Researcher: The target is the gammaproteobacterial flagellar secretion chaperone FliS: MAVAPTNAALVMEENVNELTAHQVISLLLNGALERVSQAKACIRDGNEQDKVLLVQKILGIINGLRESLNMEAGGEIAVNLDSLYSYMTERLQTCQEKEEMLALTEVGKLIENVRQGWDGISVANAE

The starting design is a 63-residue minibinder: LEWLKELPKSPDYKNQARAAMGLPAAGDDSEEAKEQARRTLRRLRKTAREFLGLSDEELDRMV

Folding the sequences together gives this model.
């Protein structure tokens, strides 16, 4: 009954690092969504300079998430995420000016789907 | 994107999603897993500093 928790404490430290990384991924996804919303508002306001900066930040977040993927260990999910991030990047980089609102809306929907799936994993914690 | 909806429903998908995002499998306490988690976290924090404008102090509050 009174077993020393030394190995449990080590496991808890590893779980804290995993939880911290999960939280930062959630921050990046939510941050990208916020910047999508702001970029769409900039289009409506005619604020081209802020829209360009916001799109660059969105692309940077997507690229950072893409670079963090582990294609060897992540199997089909990593391949699917990589393809999805590649699509988002190309959609924003190649759209014509008149299509920017539609492209941002589509990319925002895709990011929200990834966020919902990712946050759903954390809800299944062992509590 | 039907596979995203399946992530919460299966433990196998959860571990594969963790691995895909650069995290070790749940319960893996090997030195390789610890180093992988550290490397992944360092990369993610760099992205958050650069594109979200978060400070190291703000990021540390989440640790």
């Amino acid at each position: 009954m009174a077993v020393a928790p030394t190995n449990a404490a080590l496991v808890m430290e590893e779980n804290v690092n995993e939880l911290t990384a999960h939280q930062v991924i959630s921050l990046l996804l939510n941050g990208a969504l916020e910047r999508v919303s702001q970029a769409k508002a900039c289009i409506r306001d005619g604020n081209e300079q802020d829209k360009v900066l916001l799109v660059q930040k969105i692309l940077g977040i997507i690229n950072g998430l893409r670079e963090s993927l582990n294609m060897e260990a992540g199997g089909e999910i990593a391949v699917n995420l990589d393809s999805l991030y590649s699509y988002m990047t190309e959609r924003l980089q190649t759209c014509q000016e008149k299509e920017e609102m539609l492209a941002l809306t589509e990319v925002g929907k895709l990011i929200e789907n990834v966020r919902q799936g990712w946050d759903g994993i954390s809800v299944a914690n062992a509590e | 994107l039907e596979w995203l909806k399946e992530l919460p429903k299966s433990p196998d998908y959860k571990n594969q999603a963790r691995a895909a995002m650069g995290l070790p499998a749940a319960g893996d306490d090997s030195e390789e897993a610890k180093e992988q988690a550290r490397r992944t976290l360092r990369r993610l924090r760099k992205t958050a500093r650069e594109f979200l404008g978060l400070s190291d102090e703000e990021l540390d509050r989440m640790v």

How does it sit?

Modeller: All structures and binding changes here are computed predictions, not observations. The binder's first two helices cover target Ile77, Leu81, Trp118 and Ile121, with binder Arg18 forming a salt bridge to target Glu18. Its third helix lies across target Ala21, Val24, Leu28 and Ile61.

Researcher: What is the expected affinity change for Leu44Ala in the binder's third helix?

Modeller: None to speak of. Leucine touches target Ala21, Val24, Ile25 and Leu28, while alanine reaches only Val24, suggesting the extra bulk is dispensable. The start remains the current lead.

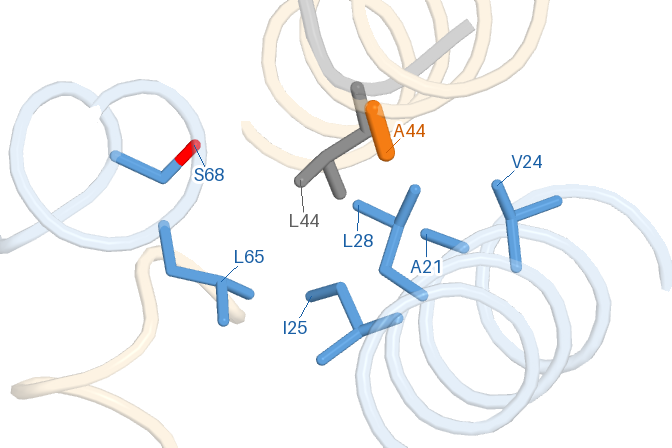
Leu44Ala, with the old side chain gray, the new one orange, and target residues including Val24 and Leu28 blue. In every panel, a dashed line is a polar contact in that particular model; the description keeps to bonds found in a majority of the models.

Researcher: How does Val63Glu, at the binder's tail, affect recognition?

Modeller: Predicted recognition is essentially the same. Valine's contact with target Thr20 gives way to a negative charge near target Glu13. Binder Met62 gains target Gln23 and Val24, perhaps compensating. The change is not kept.

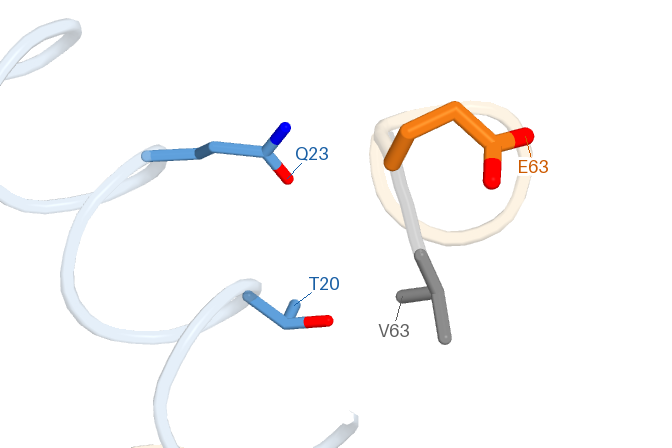
Val63Glu beside target Thr20 and Gln23.

Researcher: Is Leu7Ile, in the first helix, an improvement?

Modeller: No, it is predicted to be on par, so the current lead stands. The side chain stays hydrophobic, keeping target Ile121 and trading Gly117 for Ile77. Binder Gln16 gains a hydrogen bond to target Ile77's backbone.

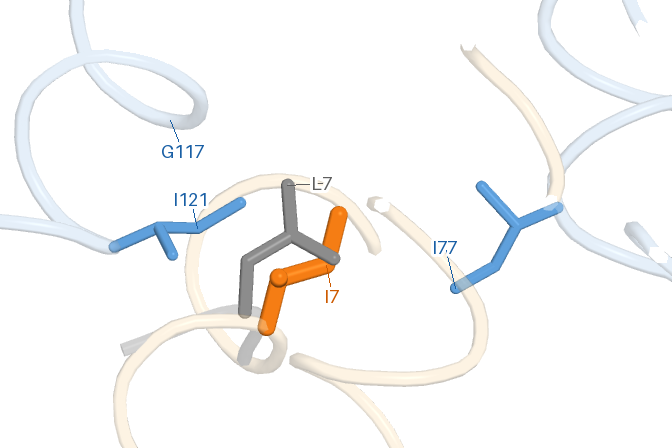
Leu7Ile among target Ile77, Gly117 and Ile121.

Researcher: With Tyr13Leu and Arg43Ala, would the binder hold more firmly?

Modeller: No, about as firmly in the model, and neither is kept. In the second helix, leucine only grazes target Ile77, where tyrosine rests against it. In the third, alanine gives up arginine's marginal contact with target Glu67 and Ser68.

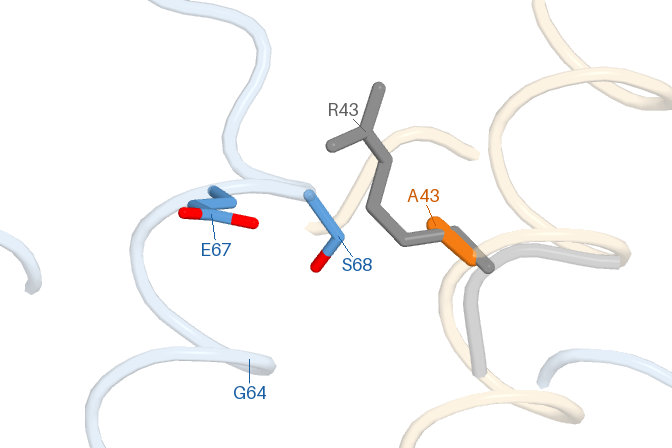
Arg43Ala near target Glu67 and Ser68.

Researcher: What is the expected affinity change for Leu41Tyr with Leu52His, both in the third helix?

Modeller: A decrease. Tyrosine keeps target Thr20 and swaps Ala21 for Val16 and Val24. Histidine adds hydrogen bonds with target Leu27 and Arg35 but loses Ile61, and binder Arg18's salt bridge disappears. A polar ring may suit that hydrophobic patch poorly, though either change could be responsible.

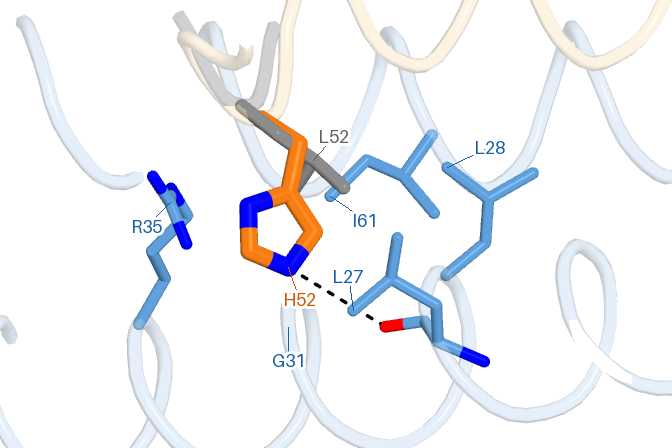
Leu52His among target Leu27, Leu28, Arg35 and Ile61.

Researcher: What do Ala17Ser and Ala48Leu do to recognition?

Modeller: Predicted recognition suffers. Binder Ala17 sits against target Ile77, and binder Ala48 brushes target Val24 and Leu28. The variant cannot be placed reliably, so unwelcome polarity or crowding is only a guess.

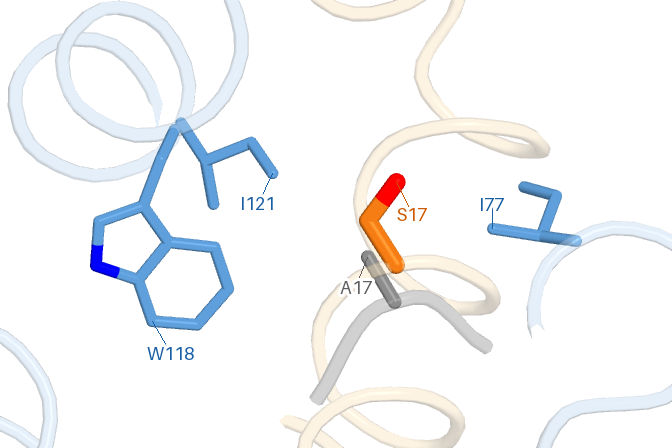
Ala17Ser near target Ile77, Trp118 and Ile121.

Researcher: Does Met21Ser with Leu52Tyr improve on the current lead?

Modeller: No, it is a predicted step backward, with no dependable pose. Serine may be too short and polar to replace methionine against target Ile25, Leu81 and Trp118, or tyrosine too bulky for leucine's place by target Gly31.

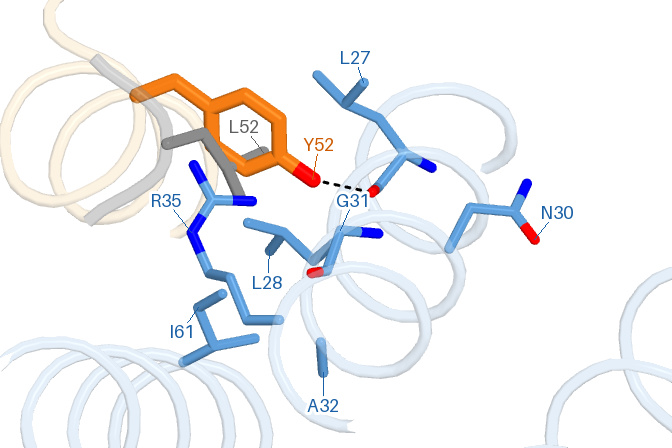
Leu52Tyr near target Leu27, Gly31 and Ile61.

Researcher: Would Lys14Arg with Thr47Leu give a firmer hold?

Modeller: Yes, the modelled hold is firmer, and both enter the current lead. Arginine, in the second helix, retains target Ile121 and Ala124; leucine, in the third, retains target Leu28 and Gly64. Leucine may cover that nonpolar surface better than threonine, but this round cannot apportion credit.

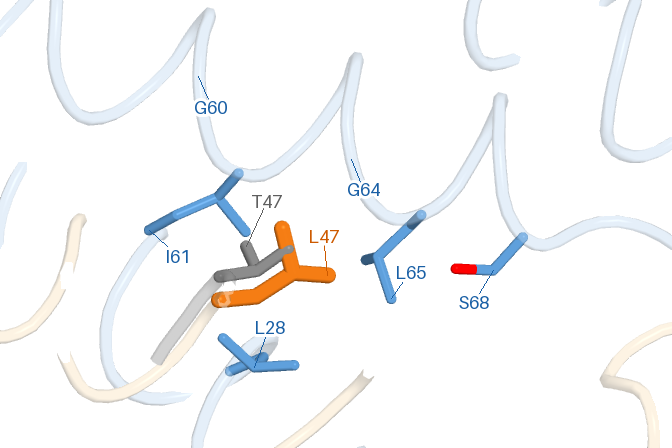
Thr47Leu beside target Leu28 and Gly64.

Researcher: What affinity change is expected from combining Leu7Ile and Leu44Ala now?

Modeller: An increase, and both carry forward. Isoleucine keeps target Ile77 and Ile121 while losing Gly117, and alanine again touches only target Val24. Each was neutral alone on the start, so the pairing or the new background may matter. The contacts offer no clear explanation.

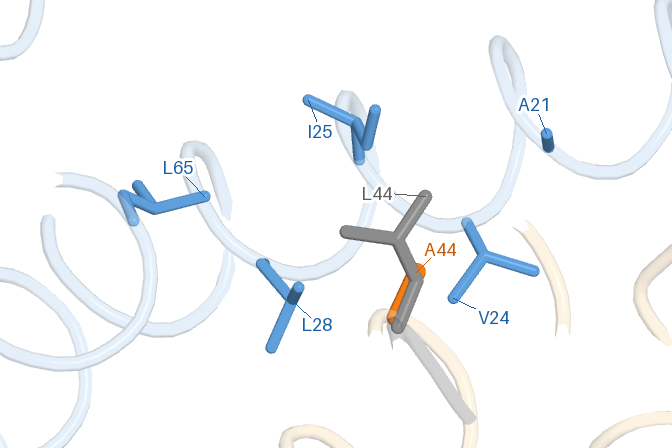
Leu44Ala facing target Ala21, Val24 and Ile25.

Researcher: How does recognition respond to Trp3Phe, in the first helix?

Modeller: It is predicted to suffer. Both rings meet target Asn80 and Leu81, but the smaller one probably covers them less fully. Binder Leu1 also loses target Leu84.

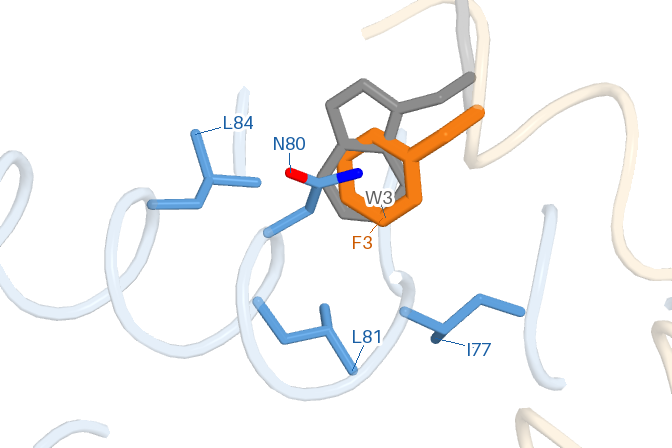
Trp3Phe beside target Asn80, Leu81 and Leu84.

Researcher: Is Leu4Gly with Leu41Arg an improvement?

Modeller: No, computed binding is weaker. Glycine gives up target Asn113 and Val114 and may loosen the first helix, where binder Ile7 loses its contacts too. Arginine keeps target Ala21, loses Thr20 and hydrogen-bonds to Leu19's backbone. Their effects cannot be separated.

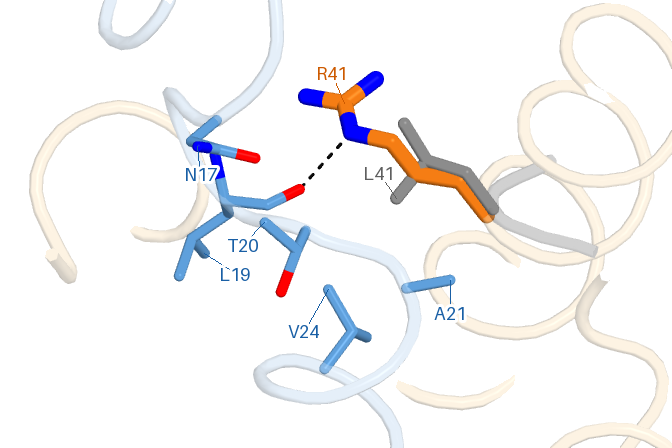
Leu41Arg near target Leu19, Thr20 and Ala21.

Researcher: Would Leu23Arg, in the loop after the second helix, tighten the hold?

Modeller: No, the predicted hold is far weaker. Arginine keeps leucine's neighbours, target His22 and Trp118, adding a hydrogen bond to the former and a salt bridge to target Glu18. These may not repay the cost of partly burying a charge.

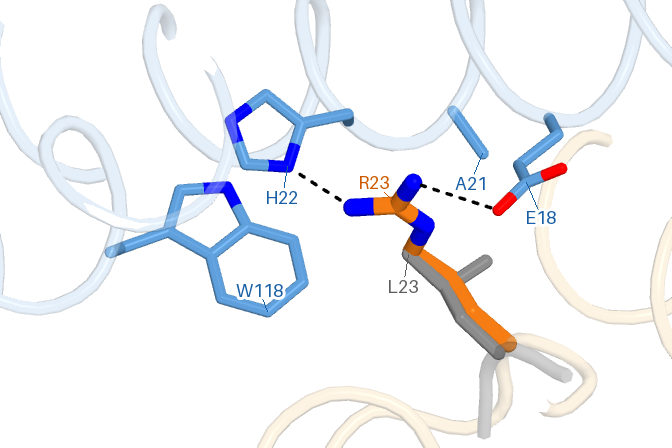
Leu23Arg among target Glu18, His22 and Trp118.

Researcher: What is the expected affinity change for Tyr13Leu alone?

Modeller: An increase, so it joins the current lead. Both side chains only skim target Ile77 here, and binder Ala20 loses its contact with that residue, leaving the gain unexplained. The earlier neutral round had a different background and included Arg43Ala.

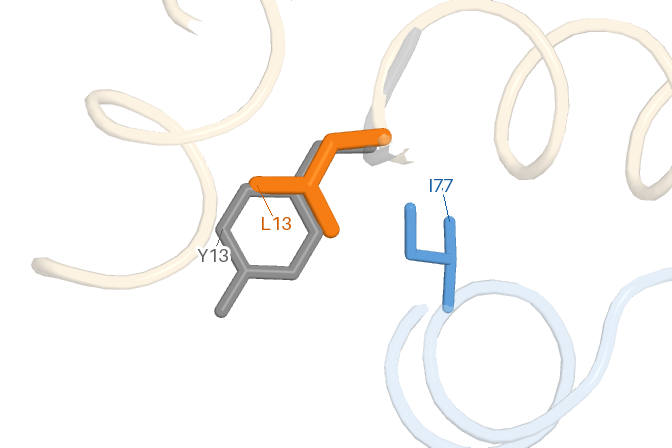
Tyr13Leu beside target Ile77.

Researcher: How do Leu1Val and Leu59Ser affect recognition?

Modeller: Modelled recognition suffers greatly. The binder's first residue shifts from target Leu110 to Asn113, and serine loses a faint contact with target Leu27. Binder Met62 and Val63 lose target Leu27 and Thr20, respectively. Serine might unsettle the fourth helix, but neither change is isolated.

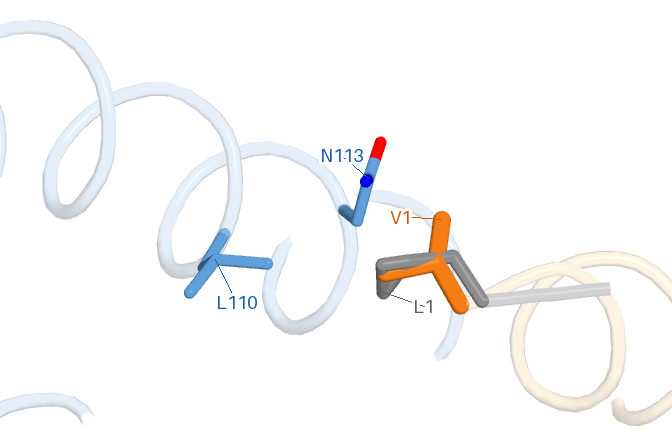
Leu1Val near target Leu110 and Asn113.

Researcher: Is Ile7Tyr better than the current lead?

Modeller: No, it is a large predicted step backward. Tyrosine keeps target Ile77 and Ile121 and adds Gly117, but binder Gln16 loses its hydrogen bond to target Glu76's backbone. The ring may be too big for a site that accepts leucine or isoleucine.

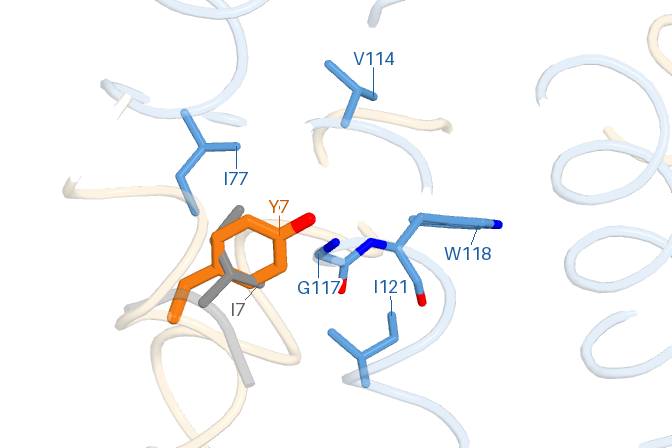
Ile7Tyr among target Ile77, Gly117 and Ile121.

Researcher: With Gln16Met and Met21Lys in the second helix, would the binder hold more firmly?

Modeller: No, far less firmly by prediction, and its placement is uncertain. Methionine cannot reproduce glutamine's hydrogen bonds to the target backbone at Glu76 and Ile77, while lysine would bring charge against target Ile25 and Trp118. Either could hurt.

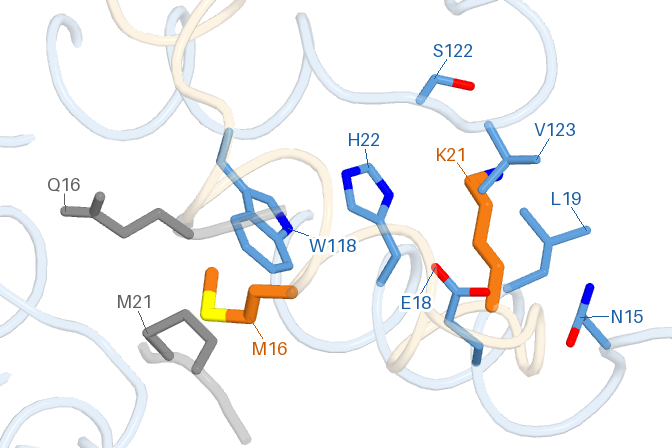
Met21Lys and Gln16Met laid onto the earlier design's pose, with target Glu18, His22 and Trp118.

Researcher: Which design is best overall?

Modeller: The one carrying Leu7Ile, Tyr13Leu, Lys14Arg, Leu44Ala and Thr47Leu, predicted to bind far better than the start, with a confidently modelled interface: LEWLKEIPKSPDLRNQARAAMGLPAAGDDSEEAKEQARRTLRRARKLAREFLGLSDEELDRMV

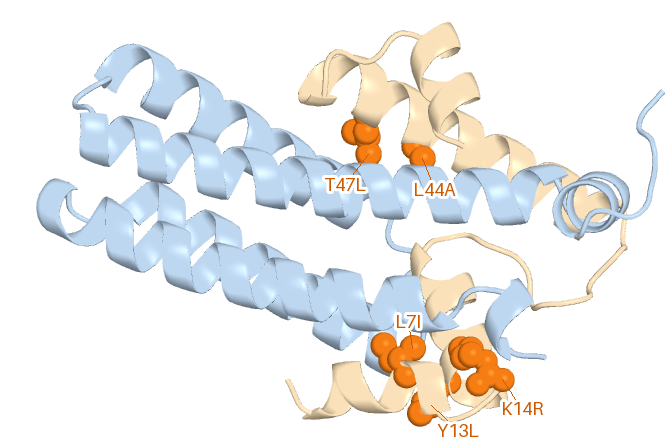
The final complex, with the target pale blue, the binder pale orange and side chains differing from the start as orange spheres.

Researcher: What does this target want from a binder?

Modeller: The predictions favor well-sized hydrophobic side chains on two surfaces. On one, binder Trp3 lays a large ring on target Leu81, binder Leu4 meets target Val114, and binder Ile7 spans target Ile77 and Ile121, while binder Met21 and Leu23 cover target Trp118. On the other, binder Leu41, Leu47, Phe51 and Leu52 cover the area around target Ala21, Leu28 and Ile61. Binder Gln16 and Arg18 add polar links to the target's backbone and Glu18.

In the binder, the predictions also favor leucine over tyrosine at 13 in the later background, and the pairs Arg14 with Leu47 and Ile7 with Ala44. They disfavor a smaller ring at 3, tyrosine at 7 and arginine at 23, even when new contacts appear. Paired changes suggest, less certainly, keeping 17 and 48 as alanine, keeping leucine at 1, 4 and 59, and avoiding polar or charged replacements at 21, 41 and 52.